# Nanobody design against Lct26

The target is Lct26, from Actinomycetes.

Target sequence: MAPTGVTRSRLHDILATHIGLEPEVVDGATDSSLADLGVDSIGLIELQKAVSDEYDTELPDEAHAWSLDQIIDHLNSTTRKAS

Starting nanobody, numbered sequentially along the chain: QVQLQESGGGLVQAGGSLRLSCAASERISSNYTMGWFRQGPGKEREFAAAILWRNGITYYADSVKGRFTISRDNDKNTVYLQMNSLKPDDTAVYYCAARADGSFVGARREEVYDYWGQGTQVTVSS

Structure prediction before any mutation:
């Protein structure tokens, strides 16, 4: 089975489970970056690890300054495969 | 060491509005998260809203989103909770809380907040 694309719902789950950042926080601040919401460098490393484990791809350090939508777009561009 | 004092609670009819205030004993630094929690009769204390002092970004529980607004006044060292369209289910003791960490990571959990007010009662009658 080819990998499925990264969805907002799945990334919410990863953020909540691994980082402790609840979906309501992210959805209430759609233009805010992880850094704006108070995710520090340790939190970013945890996110990078969870993404690597789940999708076998690398979330770059620049993602700290990205919104959730930008993170989703990036991951879908790097993990998406023909289905 | 921060001391928090809530005020503005009271009895209000369903559909009404109240504004709660939370005054802090010292200047709140940019590294703080401020929150409101509430505890209804026979229930556990639950998260209602939070604000990052640094940038004013807000975060709400689903149960109050669209009806409650958290805000801050740097000059008065005060956090507010404007509660509109109140329902009987909003009846609770409302607590102001402060976290010496400007982060929404874990901000729904009362364990991450270092300082607490004594609470103010809000009663919404039908």
């Amino acid at each position: 089975m080819a990998p499925t694309g990264v969805t907002r719902s799945r990334l919410h789950d990863i953020l909540a489970t691994h980082i402790g950042l609840e979906p309501e926080v992210v959805d209430g601040a759609t233009d805010s970056s992880l850094a704006d919401l108070g995710v520090d460098s340790i939190g970013l490393i945890e996110l990078q690890k969870a993404v690597s484990d789940e999708y076998d791809t690398e979330l770059p350090d620049e993602a700290h300054a990205w919104s959730l939508d930008q993170i989703i777009d990036h991951l879908n561009s790097t993990t998406r495969k023909a289905s | 060491q921060v001391q928090l004092q809530e005020s503005g609670g009271g009895l209000v009819q369903a559909g009404g509005s109240l504004r709660l205030s939370c005054a802090a004993s010292e200047r709140i630094s940019s590294n703080y998260t401020m929150g409101w929690f509430r505890q209804g009769p026979g229930k556990e204390r639950e998260f209602a809203a939070a604000i990052l002092w640094r940038n004013g970004i807000t975060y709400y529980a689903d149960s109050v989103k669209g009806r409650f607004t958290i805000s801050r006044d740097n000059d008065k060292n005060t956090v507010y909770l404007q509660m509109n369209s109140l329902k009987p289910d909003d009846t609770a003791v409302y607590y102001c809380a402060a976290r010496a960490d400007g982060s929404f990571v874990g901000a729904r959990r009362e364990e991450v907040y270092d300082y607490w007010g004594q609470g103010t009662q809000v009663t919404v009658s039908s």

All structures and binding effects described here are computed predictions, not experimental measurements.

## Gly102Leu

Gly102Leu weakens the modelled interaction relative to the starting nanobody, which remains the reference. Gly102, in the binder's CDR3, only grazes target Gly38, and with leucine there the candidate has no reliable binding pose. The loop may need glycine's small size or flexibility.

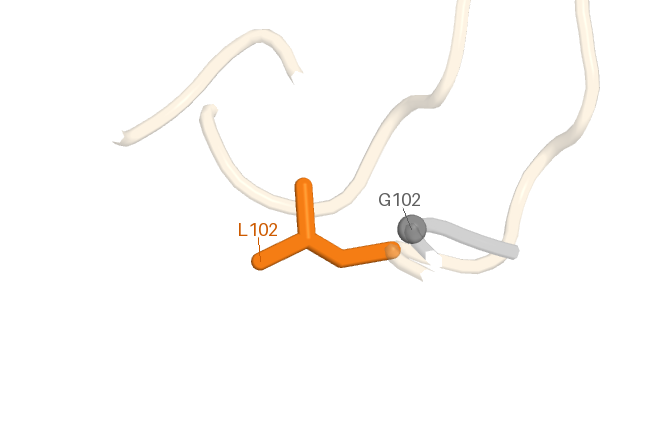
Gly102Leu, with no target residue near enough to draw; close-ups show the old side chain in gray, the new one in orange and target residues in blue. Throughout, dashed lines are the polar contacts of just the one model drawn; the text counts only contacts that most of the models share.

## Tyr59Leu

With Tyr59Leu in CDR2, predicted binding is about the same, and the reference stays. Tyrosine rests against target Glu24 and Val25, while leucine reaches only Val25. Binder Arg108 gains a salt bridge to target Glu22, and binder Asp62 no longer sits near the like charge of target Glu24. These changes may offset the lost packing.

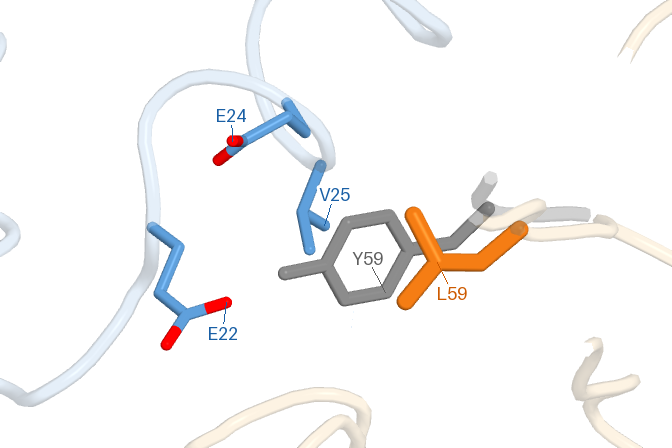
Tyr59Leu beside target Glu22, Glu24 and Val25.

## Tyr59Phe

Tyr59Phe leaves the modelled interaction essentially unchanged and is not kept. Phenylalanine preserves the packing against target Glu24 and Val25, and binder Arg108 again pairs with target Glu22. The tyrosine hydroxyl appears dispensable.

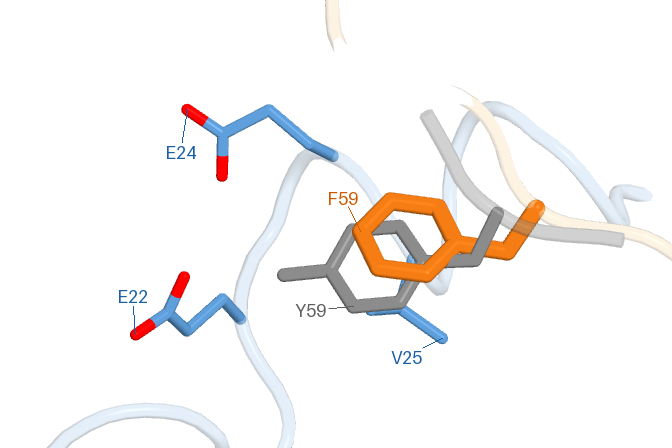
Tyr59Phe beside target Glu22, Glu24 and Val25.

## Arg54Asp

Predicted binding is weaker with Arg54Asp, so the mutation is dropped. Arg54, in CDR2, hydrogen-bonds to the backbone of target Asp36, whereas the aspartate candidate finds no dependable pose. Repulsion between the two neighboring carboxylates is a plausible cause.

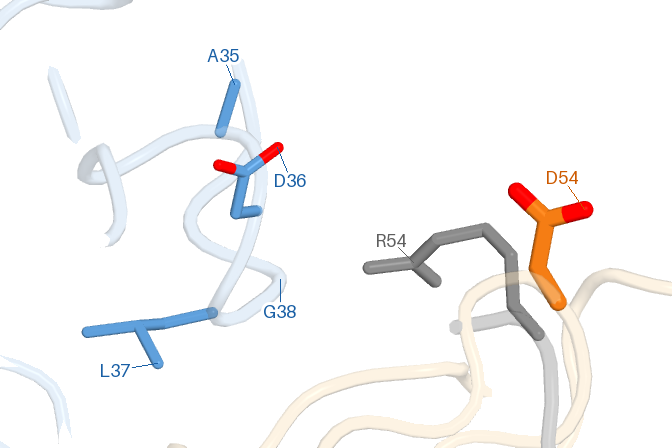
Arg54Asp near target Ala35, Asp36, Leu37 and Gly38.

## Gly106Tyr

Gly106Tyr makes the modelled interaction stronger, and this candidate becomes the reference. The backbone of this CDR3 residue already hydrogen-bonds to the backbone of target Gly20. Tyrosine keeps that bond and adds packing on the same residue. A target glycine leaves its main chain exposed, which probably gives the ring a surface to lie against.

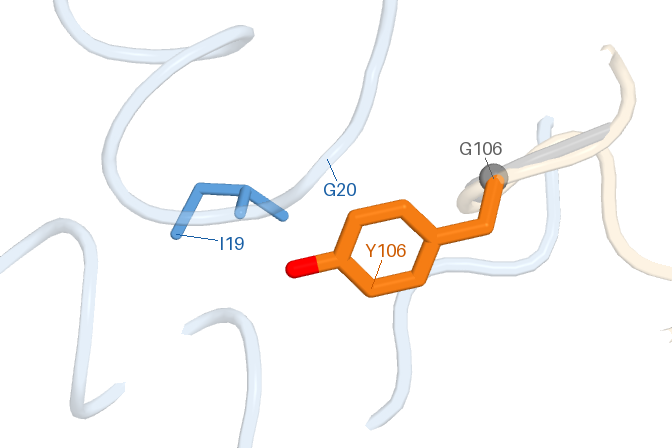
Gly106Tyr beside target Ile19 and Gly20.

## Ala107Pro

With Ala107Pro, predicted binding is much weaker, and the reference keeps its alanine. This CDR3 residue has no stable target contact to lose, yet the candidate cannot be placed with confidence. Proline restricts the backbone, which may disturb the neighboring contacts in the way this particular reference sits on the target.

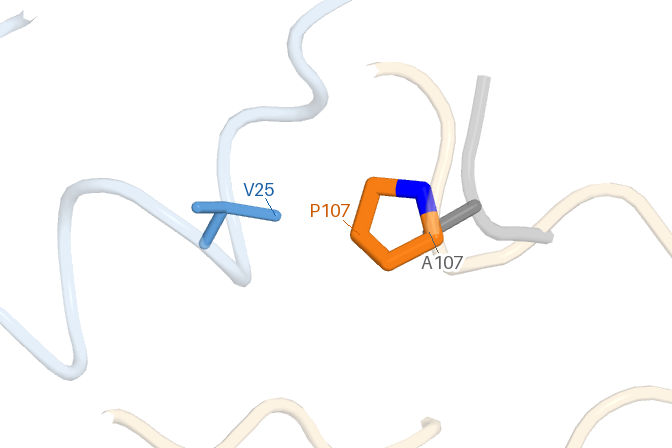
Ala107Pro, overlaid on the reference's pose, near target Val25.

## Phe104Tyr + Tyr106Leu

The modelled interaction gets much weaker with Phe104Tyr + Tyr106Leu, and neither is kept. In CDR3, Phe104 packs against target Val25 and Leu37 and shares a backbone hydrogen bond with Leu37, while Tyr106 holds target Gly20. No reliable pose remains. A hydroxyl may suit the hydrophobic patch poorly, or leucine may cover Gly20 badly, but the effects cannot be separated.

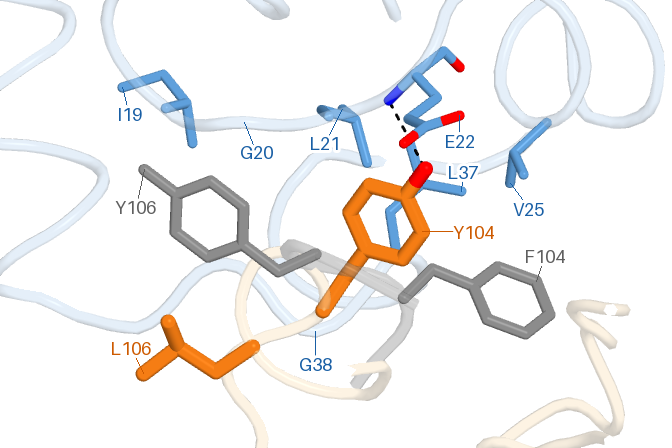
Phe104Tyr + Tyr106Leu among target Ile19, Gly20, Leu21, Glu22, Val25, Leu37 and Gly38.

## Arg54Tyr

Arg54Tyr makes little difference to predicted binding, and arginine stays. Tyrosine also hydrogen-bonds to the backbone of target Asp36, although binder Arg108 loses its salt bridge to target Glu24. Together with the aspartate result, this suggests that position 54 needs no positive charge but tolerates a negative one poorly.

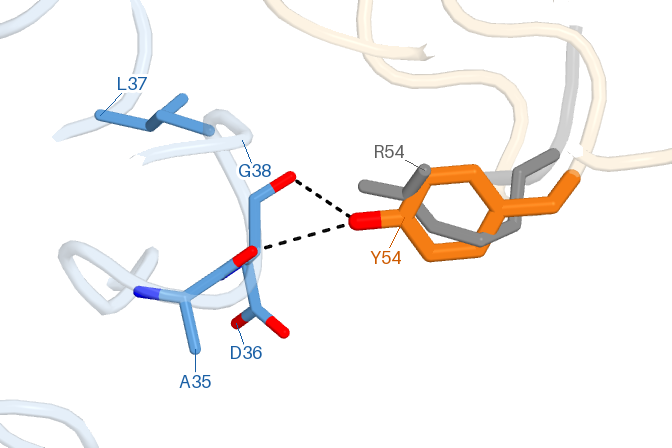
Arg54Tyr near target Ala35, Asp36, Leu37 and Gly38.

## Tyr59Trp + Tyr106Leu

Tyr59Trp + Tyr106Leu gives much weaker predicted binding and is discarded. The two tyrosines cover target Glu24 and Val25 on one side and Gly20 on the other, and replacing both leaves the pose uncertain. Tryptophan may be too bulky, but Tyr106Leu also appears in the previous weakened pair and could be responsible.

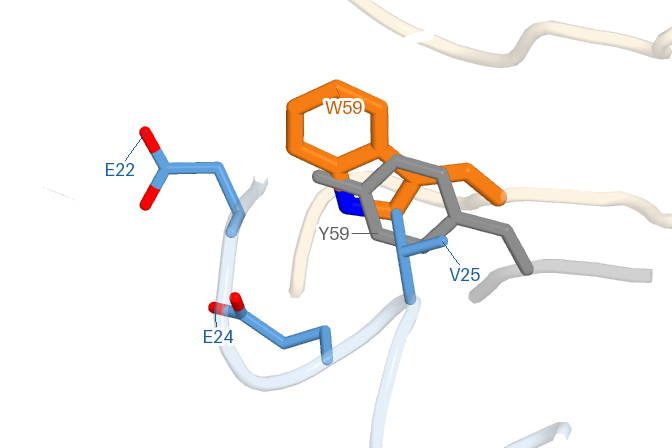
The Tyr59Trp mutation of this pair, beside target Glu22, Glu24 and Val25.

## Tyr106Thr + Arg108Gln

Under Tyr106Thr + Arg108Gln, the modelled interaction gets much weaker, so the reference stands. Besides the hold of Tyr106 on target Gly20, CDR3 normally uses Arg108 to pack against target Glu22 and form a salt bridge with Glu24. The candidate has no convincing pose. Threonine offers less packing surface and glutamine no charge, and either loss could matter.

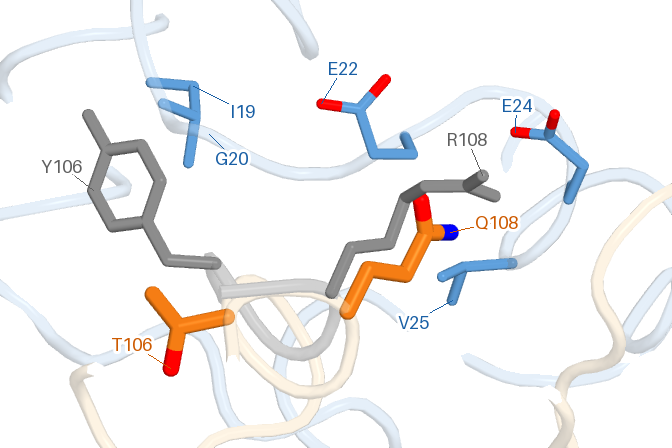
Tyr106Thr + Arg108Gln, overlaid on the reference's pose, with target Ile19, Gly20, Glu22, Glu24 and Val25.

## Ile57Asp

Ile57Asp leads to much weaker predicted binding and is not carried forward. Ile57, in CDR2, lies against target Asp36, and with aspartate no pose can be trusted. The mutation removes hydrophobic surface and brings a negative charge toward an acidic residue, both of which are likely to be costly.

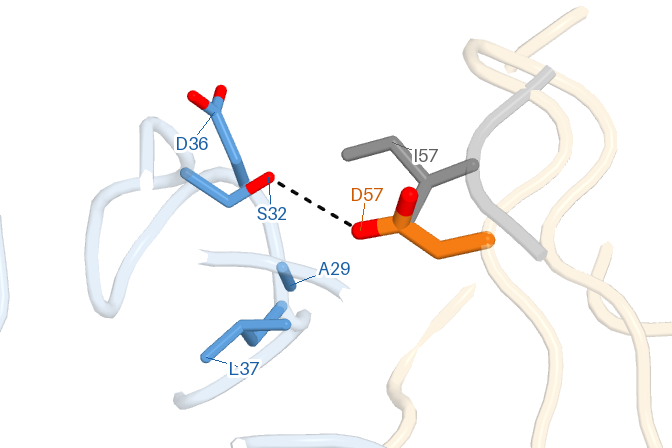
Ile57Asp near target Ala29, Ser32, Asp36 and Leu37.

## Leu52Ile + Glu110Leu

Predicted binding is stronger with Leu52Ile + Glu110Leu, and both enter the reference. In CDR2, isoleucine packs against target Leu37 as leucine does, while position 110 in CDR3 makes no lasting target contact with either side chain. Binder Arg54 gains a hydrogen bond to the backbone of target Ala35, and binder Arg108 loses its contacts with target Glu22 and Glu24.

These contacts do not clearly explain the gain. A subtly different fit or one less negative charge near an acidic target could help, but neither mutation is tested alone.

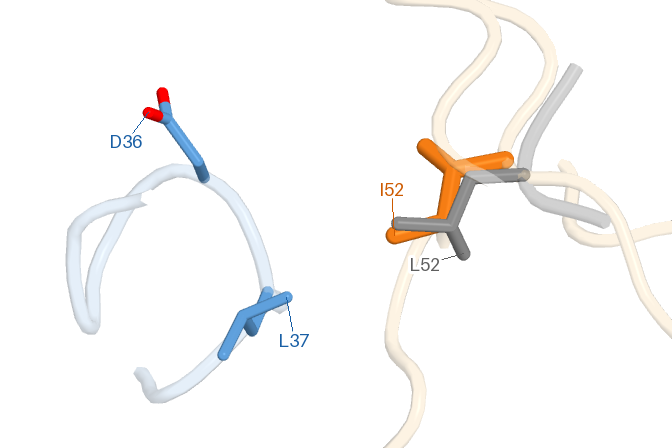
The Leu52Ile mutation of this pair, beside target Asp36 and Leu37.

## Tyr59Gly

With Tyr59Gly, the modelled interaction gets stronger, making this candidate the reference. Glycine gives up the ring's packing on target Glu24 and Val25 and only brushes Val25. The binder's framework now engages: Phe47 packs against target Val25, Asp62 against target Glu24, and Lys65 forms a salt bridge with target Asp27. Removing the side chain probably lets the framework approach, which the still bulky leucine and phenylalanine would not allow.

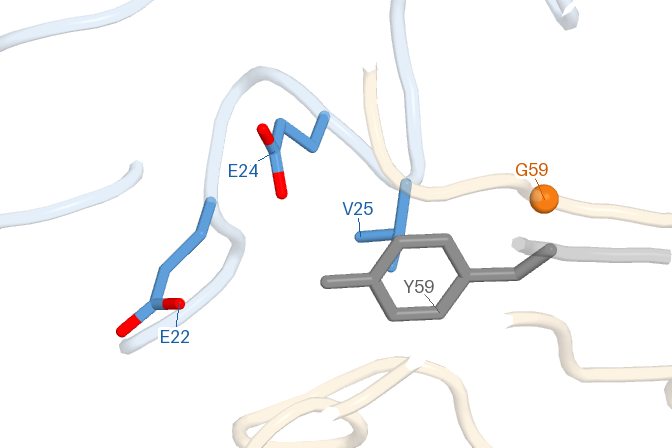
Tyr59Gly beside target Glu22, Glu24 and Val25.

## Asn55Gln + Tyr106Thr

Asn55Gln + Tyr106Thr makes predicted binding much weaker, and both are dropped. Asn55, in CDR2, hydrogen-bonds to the backbone of target Asp36, and Tyr106 lies on target Gly20. The candidate settles into no reliable pose. Glutamine's extra length may misplace the amide, though Tyr106Thr is shared with another weakened pair and may be the cause.

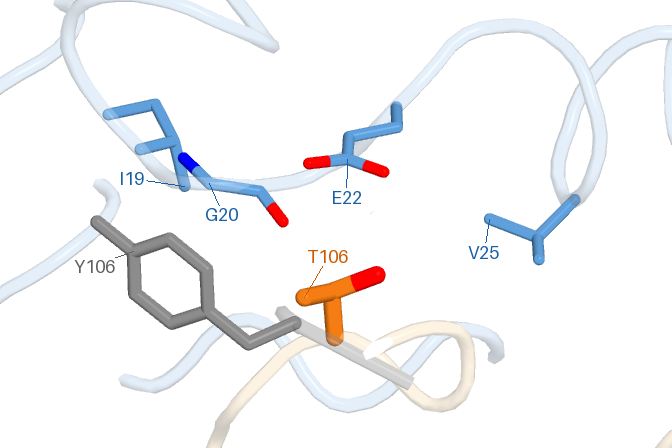
The Tyr106Thr mutation of this pair, overlaid on the reference's pose, with target Ile19, Gly20, Glu22 and Val25.

## Thr58Ser + Phe104Leu

The modelled interaction holds about level with Thr58Ser + Phe104Leu, so the reference is unchanged. Serine in CDR2 grazes target Val25 just as threonine does. Leucine at 104 keeps both the packing on Val25 and the backbone hydrogen bond with target Leu37, and binder Lys65 gains a hydrogen bond to the backbone of target Glu24. Position 104 seems to accept a hydrophobic side chain without a ring.

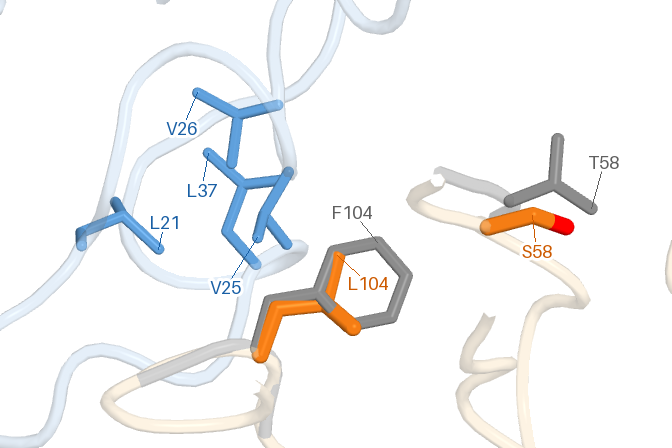
Thr58Ser + Phe104Leu near target Leu21, Val25, Val26 and Leu37.

## Tyr106Arg

Tyr106Arg leaves predicted binding roughly where it is, and tyrosine is retained. Arginine keeps the backbone hydrogen bond and the packing with target Gly20. A long side chain with a flat end can apparently cover this spot whether or not it is aromatic.

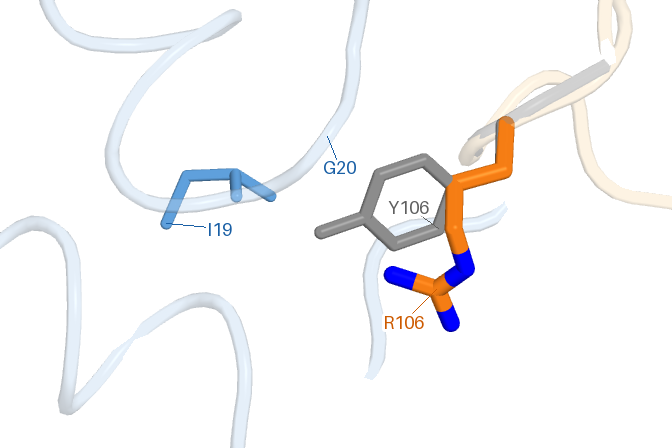
Tyr106Arg beside target Ile19 and Gly20.

## Ala107Pro

On the current reference, Ala107Pro makes the modelled interaction stronger and is adopted. Alanine lightly touches target Val25, whereas proline lightly touches target Gly20 and Glu22. The larger changes lie elsewhere. Binder Thr58 gains two hydrogen bonds to target Asp27, one of them between backbones, and binder Tyr60 gains a backbone hydrogen bond with target Val25. Binder Asp62 leaves the like-charged target Glu24, and binder Phe104 stops packing on Val25.

The same mutation gives much weaker predicted binding before Leu52Ile, Glu110Leu and Tyr59Gly are present. Proline may favor a shifted pose that becomes accessible only with those changes, perhaps through the room opened at position 59.

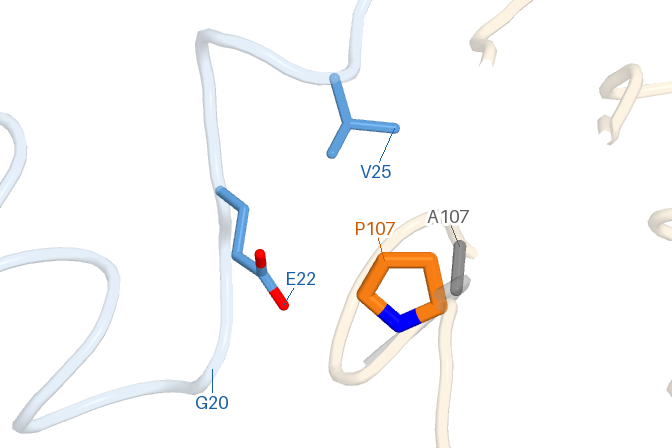
Ala107Pro near target Gly20, Glu22 and Val25.

## Ser30Asp + Val112Leu

Predicted binding hardly changes with Ser30Asp + Val112Leu, and the pair is not kept. Neither position 30 in CDR1 nor position 112 in CDR3 makes a persistent target contact before or after, which fits the neutral result.

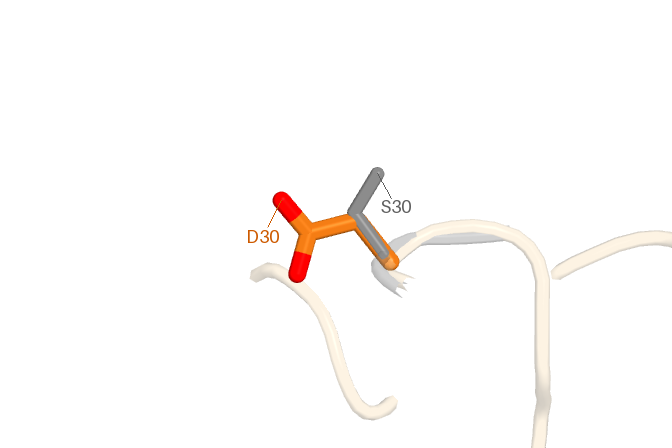
The Ser30Asp mutation of this pair, with no target residue near enough to draw.

## Final design

The best design carries Leu52Ile + Tyr59Gly + Gly106Tyr + Ala107Pro + Glu110Leu. Its predicted binding is much stronger than that of the starting nanobody, and its interface is modelled with confidence.

Final sequence: QVQLQESGGGLVQAGGSLRLSCAASERISSNYTMGWFRQGPGKEREFAAAIIWRNGITGYADSVKGRFTISRDNDKNTVYLQMNSLKPDDTAVYYCAARADGSFVYPRRLEVYDYWGQGTQVTVSS

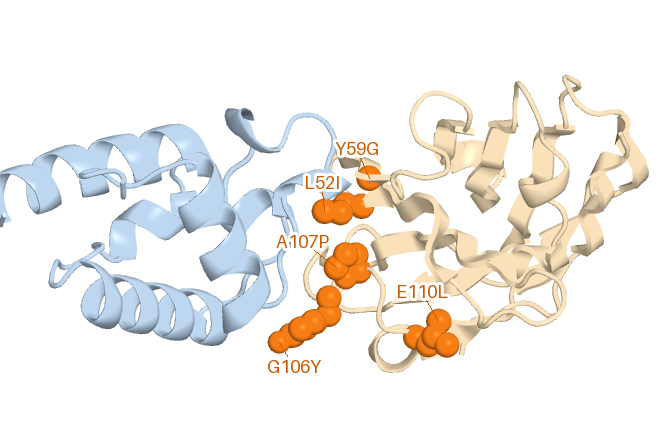
The final complex, with the target in pale blue, the binder in pale orange and side chains that differ from the start as orange spheres.

## What the predictions favor against Lct26

The predictions favor a binder that hydrogen-bonds to the target's exposed backbone and packs around those bonds. In CDR3, Ser103 bonds to target Gly38, Phe104 to Leu37 and Tyr106 to Gly20. Phe104 also packs on target Val26, Val105 on Gly20 and Val39, and Tyr106 on Ile19 and Gly20, while Arg108 pairs with target Glu22. Position 104 suits a hydrophobic side chain, and 106 a long one such as tyrosine or arginine.

In CDR2, hydrophobic residues at 52 and 57 cover target Leu37, and hydrogen-bonding side chains at 54 and 55 reach the backbone of target Asp36. Glycine at 59 appears to make room for binder Phe47 and Tyr60 to meet target Val25, and for Thr58 to bond with target Asp27. Proline at 107 is favored only in the background containing Ile52, Gly59 and Leu110.

The predictions argue against aspartate at 54 or 57, close to target Asp36, and against leucine at 102. Leucine and threonine at 106 also warrant caution: every candidate carrying either has much weaker predicted binding, although each includes a second mutation.